# Fitting a helical minibinder to a Bacillales thioredoxin

This site on a Bacillales thioredoxin mixes aromatic and aliphatic side chains with amides and charges of both signs. The chemical problem is to cover the greasy parts without taking polar groups away from water and leaving them unpaired.

Target: MSLNTWFSKGMTYTEYVENMQVNRLELEEIYQNVTFESSDVTYFTQLRDKNLQVITLTADWCGDAALCIPIMQRIAELISIELRFLIRDENLDLMDQYLTNGTARSIPIFIITNELGKELAVWGPRSPEVQKWVTEQRANLPAQDALDFQEKQKDMYATFKRRITTDPVIWQSVISDIRLRLENQLNN

Starting 65-residue minibinder: SREEEEKRALDQLYDDFRKAIDKAGYDDSPAIQEFLRRAREISERFGISLDDLANQAFLWIQFFR

Co-folded model of the target and the binder:
Amino acid sequence: MSLNTWFSKGMTYTEYVENMQVNRLELEEIYQNVTFESSDVTYFTQLRDKNLQVITLTADWCGDAALCIPIMQRIAELISIELRFLIRDENLDLMDQYLTNGTARSIPIFIITNELGKELAVWGPRSPEVQKWVTEQRANLPAQDALDFQEKQKDMYATFKRRITTDPVIWQSVISDIRLRLENQLNN
Amino acid sequence: SREEEEKRALDQLYDDFRKAIDKAGYDDSPAIQEFLRRAREISERFGISLDDLANQAFLWIQFFR
Repeated sequence: MSLNTWFSKGMTYTEYVENMQVNRLELEEIYQNVTFESSDVTYFTQLRDKNLQVITLTADWCGDAALCIPIMQRIAELISIELRFLIRDENLDLMDQYLTNGTARSIPIFIITNELGKELAVWGPRSPEVQKWVTEQRANLPAQDALDFQEKQKDMYATFKRRITTDPVIWQSVISDIRLRLENQLNN
Repeated sequence: SREEEEKRALDQLYDDFRKAIDKAGYDDSPAIQEFLRRAREISERFGISLDDLANQAFLWIQFFR
């Protein structure tokens, strides 16, 4: 199945958001509040003549998806292109072609194609800054059988949700890593 | 009590999910879908946000897998 067939199968952004049962408020808050530096606006705007398409593998339960999708949607608006959304667990035959480290069904994954459905770039699931923070948070959790494990886990995800919805450093890390990937991959 | 019933239901939900995820390895989709099915039932029964239930579980996947 060509990537253009996958693209046409996908939901629009509006359809994806309207069907979310988890993380919708976080996604919408990030969409409203993310801002772009002028140099990033200039870069993304120049991509308009490349006729790009983006296929997104996602699920609403994924916090990384809730962070990255609204940012990519705002980028897509700068480029004047459409994102399409495929639910990971309904599309495992595509998901399994885009495994993280060859082993993990990590989401979100953004597959950037030209109008003919040729893969040009792939980005996801995390910026290096978010990955570093996740690694640090994991290292700070107690053992699973510790008396305070559930309390500490709840604290960790509350902190995660707060940071992804409020911290422009996190947002900029996502913007910058997407830009770097596109700069490296689109000119070939 | 109602609070004790809720705690037992939540403990069982997360324990079953953790065991299913550990057994699944790479192919985690059936475990995730069963968790979501049961989480929706618990959300309706006890008035707990599905958002809270799902986020607590799926940070496991994000942070431990």

All structures and binding effects here are computed rather than measured, so they may be mistaken. Each trial applies its edits to the working design, meaning the best design so far, and they carry forward only where I say so. Target residues are always labelled as such; the others are the binder's.

## Helix 1 and the far end of helix 3

Trial 1 combines R18->Y, F58->M and I61->Y. R18 grazes target Q144, F58 rests on target W61, and I61 has no lasting partner. The variant is predicted to be a far better binder than the start and becomes the working design.

Y18 lies against target F149 and hydrogen-bonds to target Q153. Y61 meets target W61 and hydrogen-bonds to target R88, while M58 keeps the tryptophan contact. Tyrosine plausibly suits these mixed patches by offering both a ring and a hydroxyl, though no edit can be credited alone.

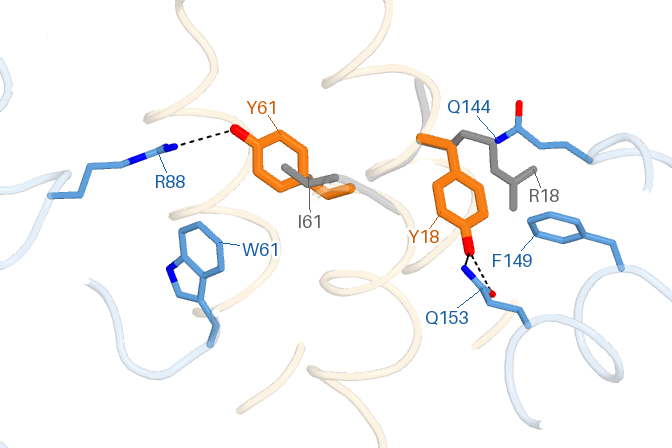
R18->Y and I61->Y near target W61, R88, F149 and Q153, with old side chains gray, new ones orange and target residues blue. Throughout, dashed lines are the polar contacts of just the one model drawn; only those that persist from model to model count as bonds in the text.

Trial 2 makes Y18->L, A57->V and F63->Q. Y18 engages target F149 and Q153, A57 skims the latter, and F63 sits among target W133, V134, Q137, R138, M156 and F160. This variant is expected to associate less readily than the working design. L18 and V57 hardly reach the target, and Q63 keeps only target V134. Removing rings from two largely nonpolar patches is the likely cost.

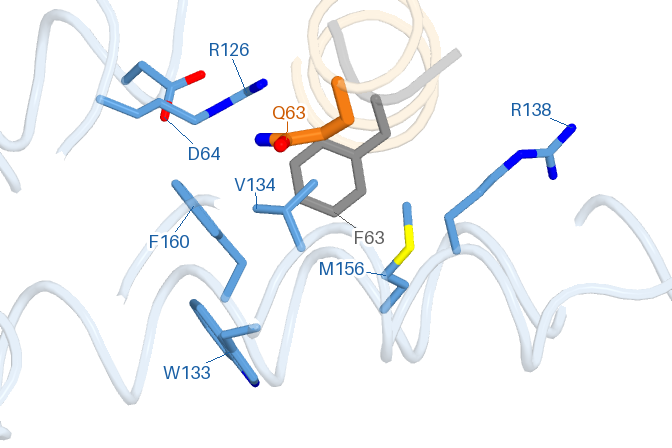
F63->Q beside target W133, V134, R138, M156 and F160.

Trial 3 tries S29->T, F63->L and F64->Q. S29, in helix 2, hydrogen-bonds to target D89, F63 fills the patch just described, and F64 leans on target R138 and L141. With these edits, the modelled complex is about as tight as before, so they are not kept.

T29 adds contacts with target L92 and R105, L63 retains much of the patch and the backbone hydrogen bond to target R138, and Q64 disengages. Leucine seems an adequate substitute at 63, although gains and losses may cancel.

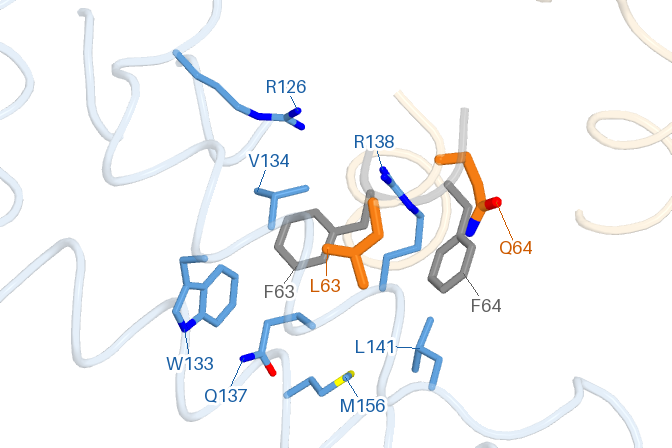
F63->L and F64->Q with target V134, Q137, R138, L141 and M156.

Trial 4 brings Y26->V, Q62->H and F63->Q. Loop residue Y26 touches target R105, Q62 hydrogen-bonds to target G63, D64 and R126, and F63 occupies its nonpolar patch. In the prediction, the set seems to hurt binding. V26 still reaches target R105, H62 trades its hydrogen bonds for contact with target C62 and I107, and Q63 turns to target D64 and R126. Those new polar bonds probably cannot repay the lost burial.

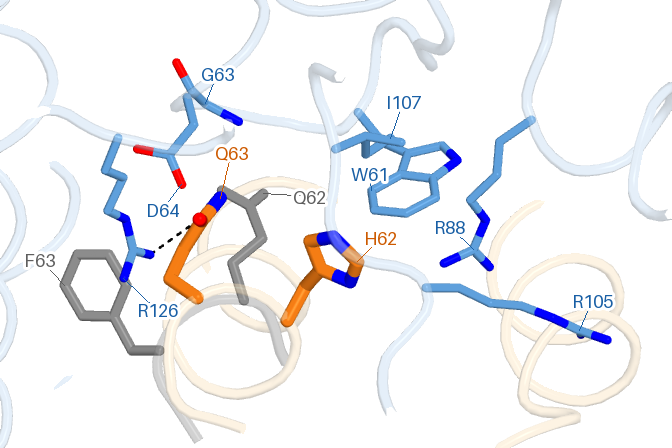
F63->Q and Q62->H near target G63, D64, I107 and R126.

## Along the binding face of helix 3

Trial 5 introduces I32->L, D51->A and A57->E. I32 contacts target W61 and A57 brushes target Q153. D51 hydrogen-bonds to target Y157 and the backbone of target N23, close to the like charge of target E26. The computed verdict is a large loss of binding.

L32 keeps its contact, A51 touches only target V22, and E57 finds no steady partner. The aspartate's hydrogen bonds may be worth more than relief from repulsion, but the unpaired glutamate could also contribute.

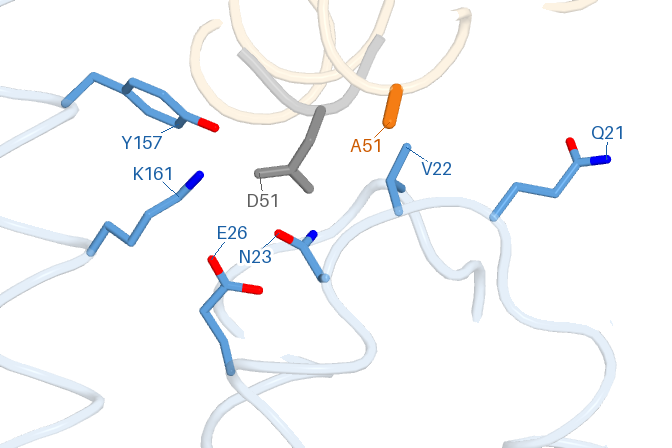
D51->A with target V22, N23, E26 and Y157.

Trial 6 makes R8->A, L59->F and F63->L. R8, in helix 1, has no stable target contact, while L59 touches target M156, Y157 and F160, sharing part of F63's patch. The variant looks like a better binder in the prediction and becomes the working design, retaining the trial 1 edits.

F59 keeps the leucine's partners and adds target W133. L63 settles against target V134 and L141, A8 stays out of the interface, and Y61 loses its hold on target W61 and R88. My inference is that the patch fills better with the ring at 59 and the smaller residue at 63.

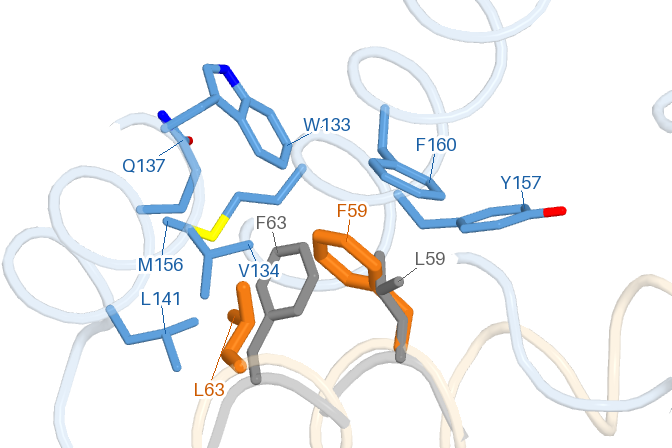
L59->F and F63->L among target W133, V134, L141, M156, Y157 and F160.

Trial 7 combines I32->M, N55->T and M58->L. I32 and M58 both touch target W61, and N55 hydrogen-bonds to target N23 and Y157. The variant is predicted to associate far less readily. M32 and L58 still meet the tryptophan, but T55 rests on target Y157 without those hydrogen bonds. Threonine is probably too short to reproduce the asparagine's bridge.

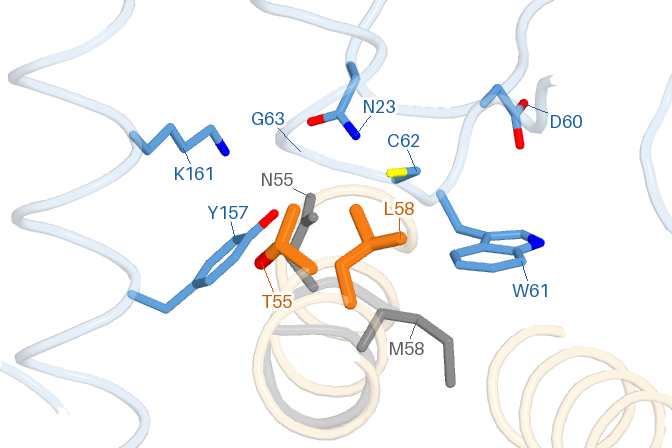
N55->T and M58->L near target N23, W61 and Y157.

Trial 8 tries D51->E, N55->Q and Q56->L. D51 bonds to the backbone of target N23, N55 bridges target N23 and Y157, and Q56 lies along target Q153 and K154. With these edits, the modelled complex is much weaker.

The new contacts do not readily explain this: E51 keeps its bond, and Q55 keeps the bridge and adds target E26. However, L56 loses a backbone hydrogen bond to target Q153 and Y18 leaves target F149, so the binder may sit differently.

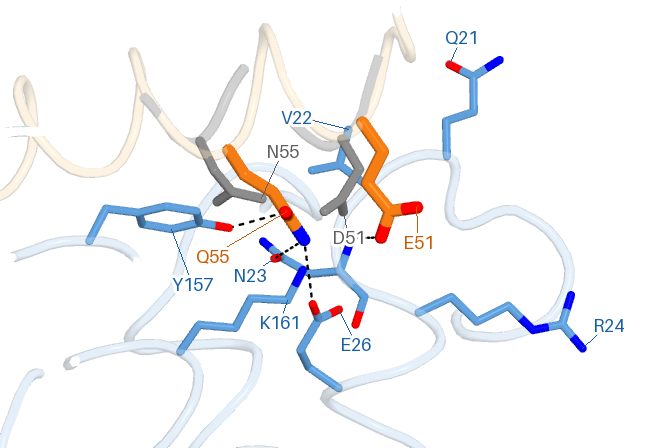
N55->Q and D51->E with target V22, N23, E26 and Y157.

Trial 9 joins Y26->P to D51->E and Q56->L. The outgoing residues contact target R105, target N23, and target Q153 and K154, respectively. The prediction is that this set hurts binding badly. P26 only skims the target, L56 keeps just target K154, and E51 loses its backbone partner while forming a salt bridge to target K161. That bridge apparently cannot offset the losses, which include F59's contact with target W133.

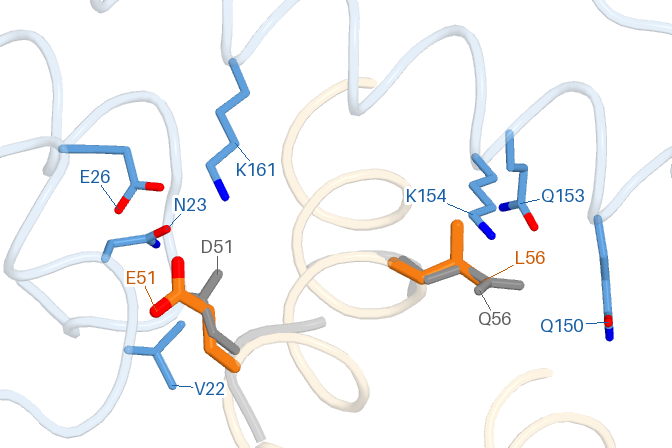
D51->E and Q56->L near target N23, E26, Q153, K154 and K161.

## The polar edge of helix 2 and the middle of helix 3

Trial 10 makes Y18->H, D28->S and S29->E. Y18 engages target F149 and Q153, D28 forms a salt bridge with target R88, and S29 hydrogen-bonds to target D89. Computed binding suffers greatly. The binder cannot be placed reliably, so its new contacts are unknown. Removing a salt bridge while putting a carboxylate beside target D89 is a plausible cause.

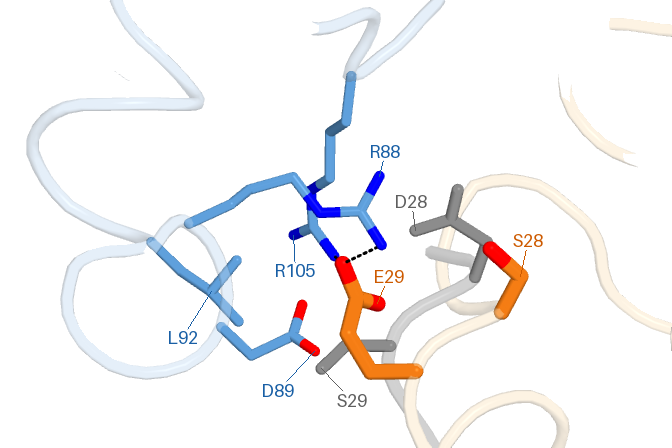
S29->E and D28->S with target R88, D89, L92 and R105.

Trial 11 brings Q33->K, A54->E and F59->D. Q33 touches target D89, A54 faces target V22, and F59 nestles among target W133, M156, Y157 and F160. The variant is predicted to be a far worse binder, and no trustworthy arrangement emerges. Both new acids would face nonpolar surfaces, where shedding water is likely to be expensive.

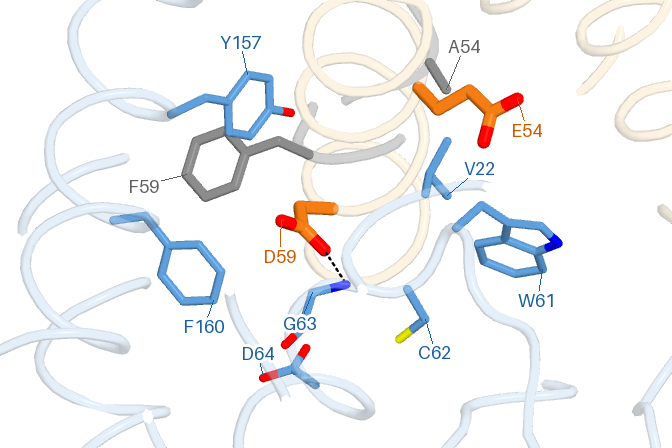
F59->D and A54->E near target V22, W61, Y157 and F160.

Trial 12 combines S29->H, N55->R and Q56->N. S29 bonds to target D89, N55 to target N23 and Y157, and Q56, through its backbone, to target Q153. The variant is expected to associate much less readily. Its position is too uncertain to read contacts from, but I suspect arginine is too bulky for the asparagine's space.

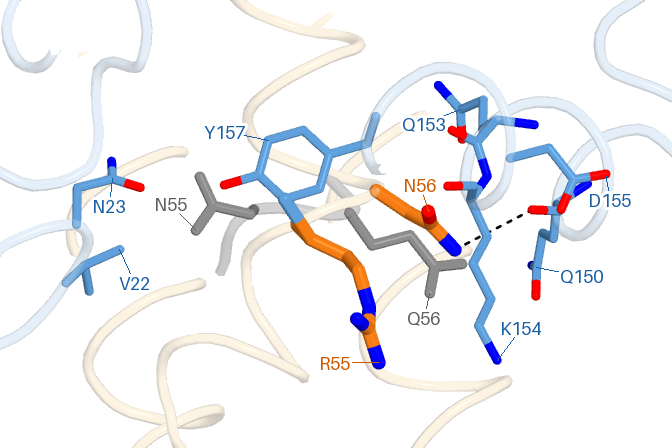
N55->R and Q56->N beside target N23, Q153, K154 and Y157.

## The surface around target Q21 and V22

Trial 13 tries D11->E, A54->M and A57->V. A54 sits against target V22, while D11 and A57 only graze target Q150 and Q153, respectively. With these edits, the predicted complex is weaker. M54 still touches the valine, and E11 and V57 make no lasting contact. Farther along, L63 leaves target L141 and R65 loses target R126, suggesting that the added bulk shifts helix 3.

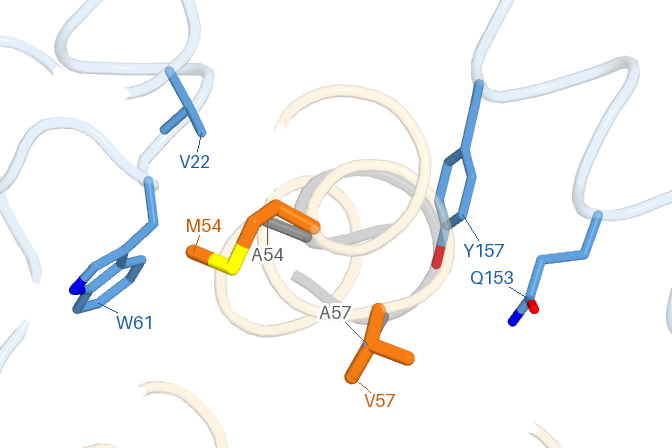
A54->M and A57->V with target V22, W61, Q153 and Y157.

Trial 14 makes Y14->L, L50->K and A54->Q. Y14 brushes target Q150, L50 covers target Q21 and V22, and A54 shares that valine. As modelled, the set seems to hurt binding severely. L14 remains peripheral and Q54 retains its contact, but K50 only hydrogen-bonds to target Q21, which R40 releases. Polar side chains probably make a poor cover for the valine.

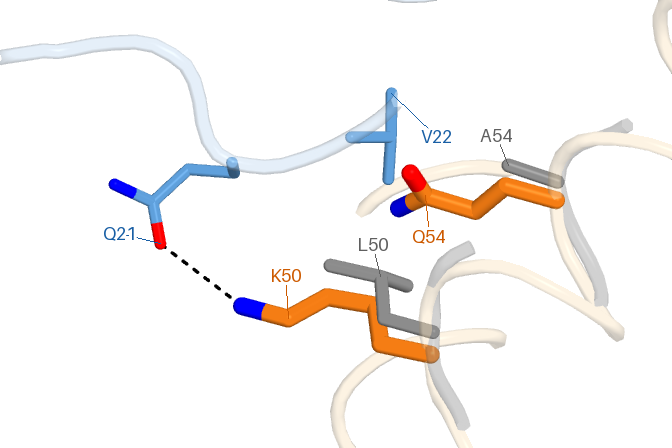
L50->K and A54->Q beside target Q21 and V22.

## Helix 3 and the adjoining tail

Trial 15 introduces D51->S, W60->L and L63->F. D51 bonds to target N23, W60 lies on target F149 and Q153, and L63 touches target V134 and L141. The computed verdict is that binding declines.

S51 and L60 keep those partners. F63 reaches target M156 and F160 but gives up target L141 and R138, while F59 loses target W133. Phenylalanines at both 59 and 63 may crowd each other, although the smaller residues at 51 and 60 could matter too.

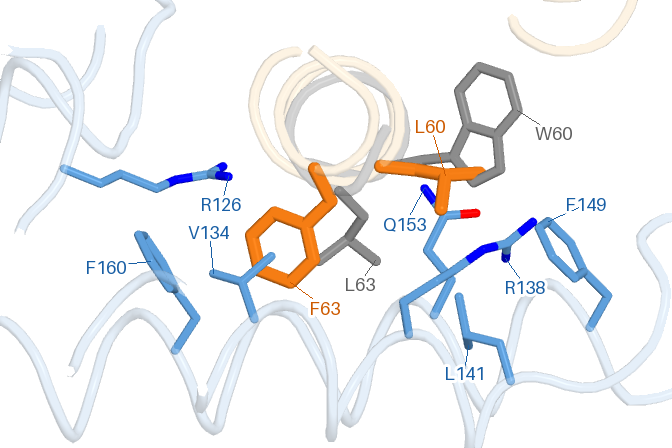
L63->F and W60->L near target V134, L141, F149, Q153 and F160.

Trial 16 combines D28->E, L50->V and F59->L. D28 pairs with target R88, L50 covers target Q21 and V22, and F59 fills the aromatic patch. In the prediction, this looks like a far worse binder. E28 and V50 both lose steady contact, and L59 falls short of target W133. Leucine served at 59 in earlier working designs, so the other edits likely share the cost.

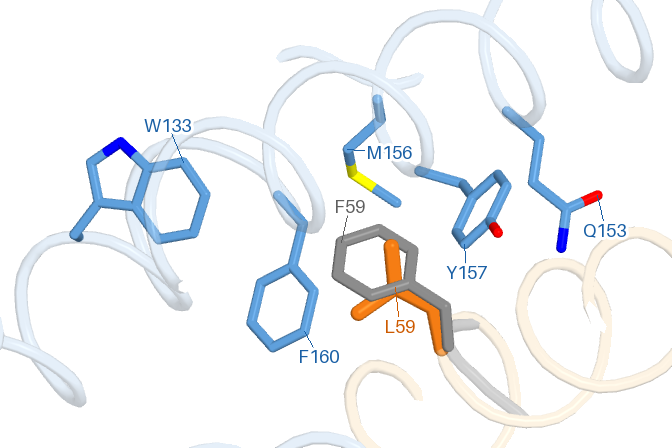
F59->L among target W133, M156, Y157 and F160.

Trial 17 tries N55->M, Q56->L and W60->Q. N55 bridges target N23 and Y157, Q56 contacts target Q153 and K154, and W60 covers target F149 and Q153. The variant is predicted to associate far less readily. M55 touches target W61 and Y157, and Q60 gains a hydrogen bond to target Q153, but the bonds from 55 and 56 disappear. Nonpolar contact seems a poor replacement for them.

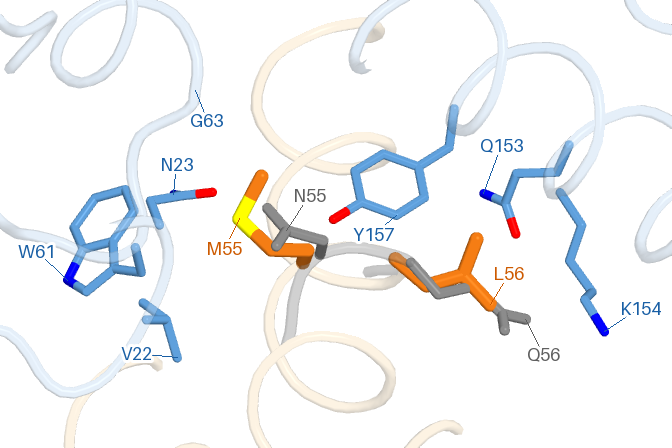
N55->M and Q56->L with target N23, W61, Q153, K154 and Y157.

Trial 18 makes D28->Q, Q56->T and R65->Q. D28 pairs with target R88, Q56 lies along target Q153 and K154, and the backbone of tail residue R65 bonds to target R126. With these edits, the modelled complex is much weaker. T56 keeps its backbone bond to target Q153 but no longer rests against it, and Q28 and Q65 make only glancing contacts. The lost salt bridge and tail bond are likely contributors.

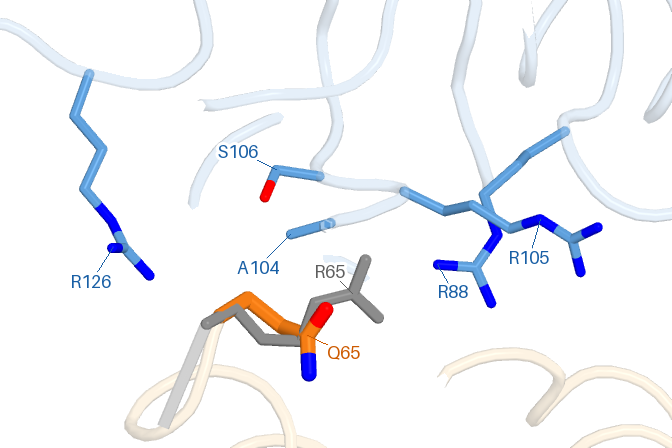
R65->Q near target R105, S106 and R126.

## The whole interface

The best design overall comes from trial 6. It carries R8->A, R18->Y, F58->M, L59->F, I61->Y and F63->L, and is predicted to bind far better than the start, with a confidently modelled interface.

Final sequence: SREEEEKAALDQLYDDFYKAIDKAGYDDSPAIQEFLRRAREISERFGISLDDLANQAMFWYQLFR

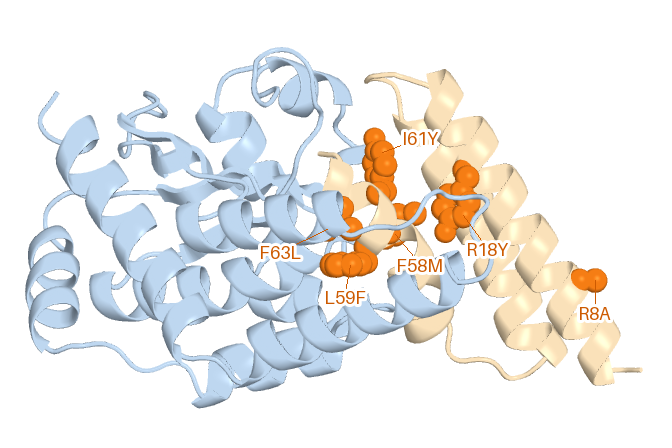
The final complex, with the target pale blue, the binder pale orange and side chains that differ from the start as orange spheres.

Because edits always come in groups, the preferences at single positions are inferences. The predictions favor a hydrophobic core on helix 3: phenylalanine at 59 reaching target W133, leucine at 63 beside it, and tryptophan at 60 joining Y18 on target F149. They also favor leucine at 50 and a small alanine at 54 over target V22, with I32, L36 and M58 covering target W61. F64 appears more negotiable.

Around that core, the predictions favor polar groups of the existing lengths: aspartate at 28 for target R88, aspartate at 51 and asparagine at 55 for target N23, glutamine at 56 along target Q153, and glutamine at 62 for target D64. They argue against polar or charged residues at 50, 54, 59 and 63, extra bulk at 54, and another acid beside target D89. Even conservative swaps at 28, 51, 55 and 56 appear only in variants with weaker predicted binding, so preserve reach as well as chemistry there.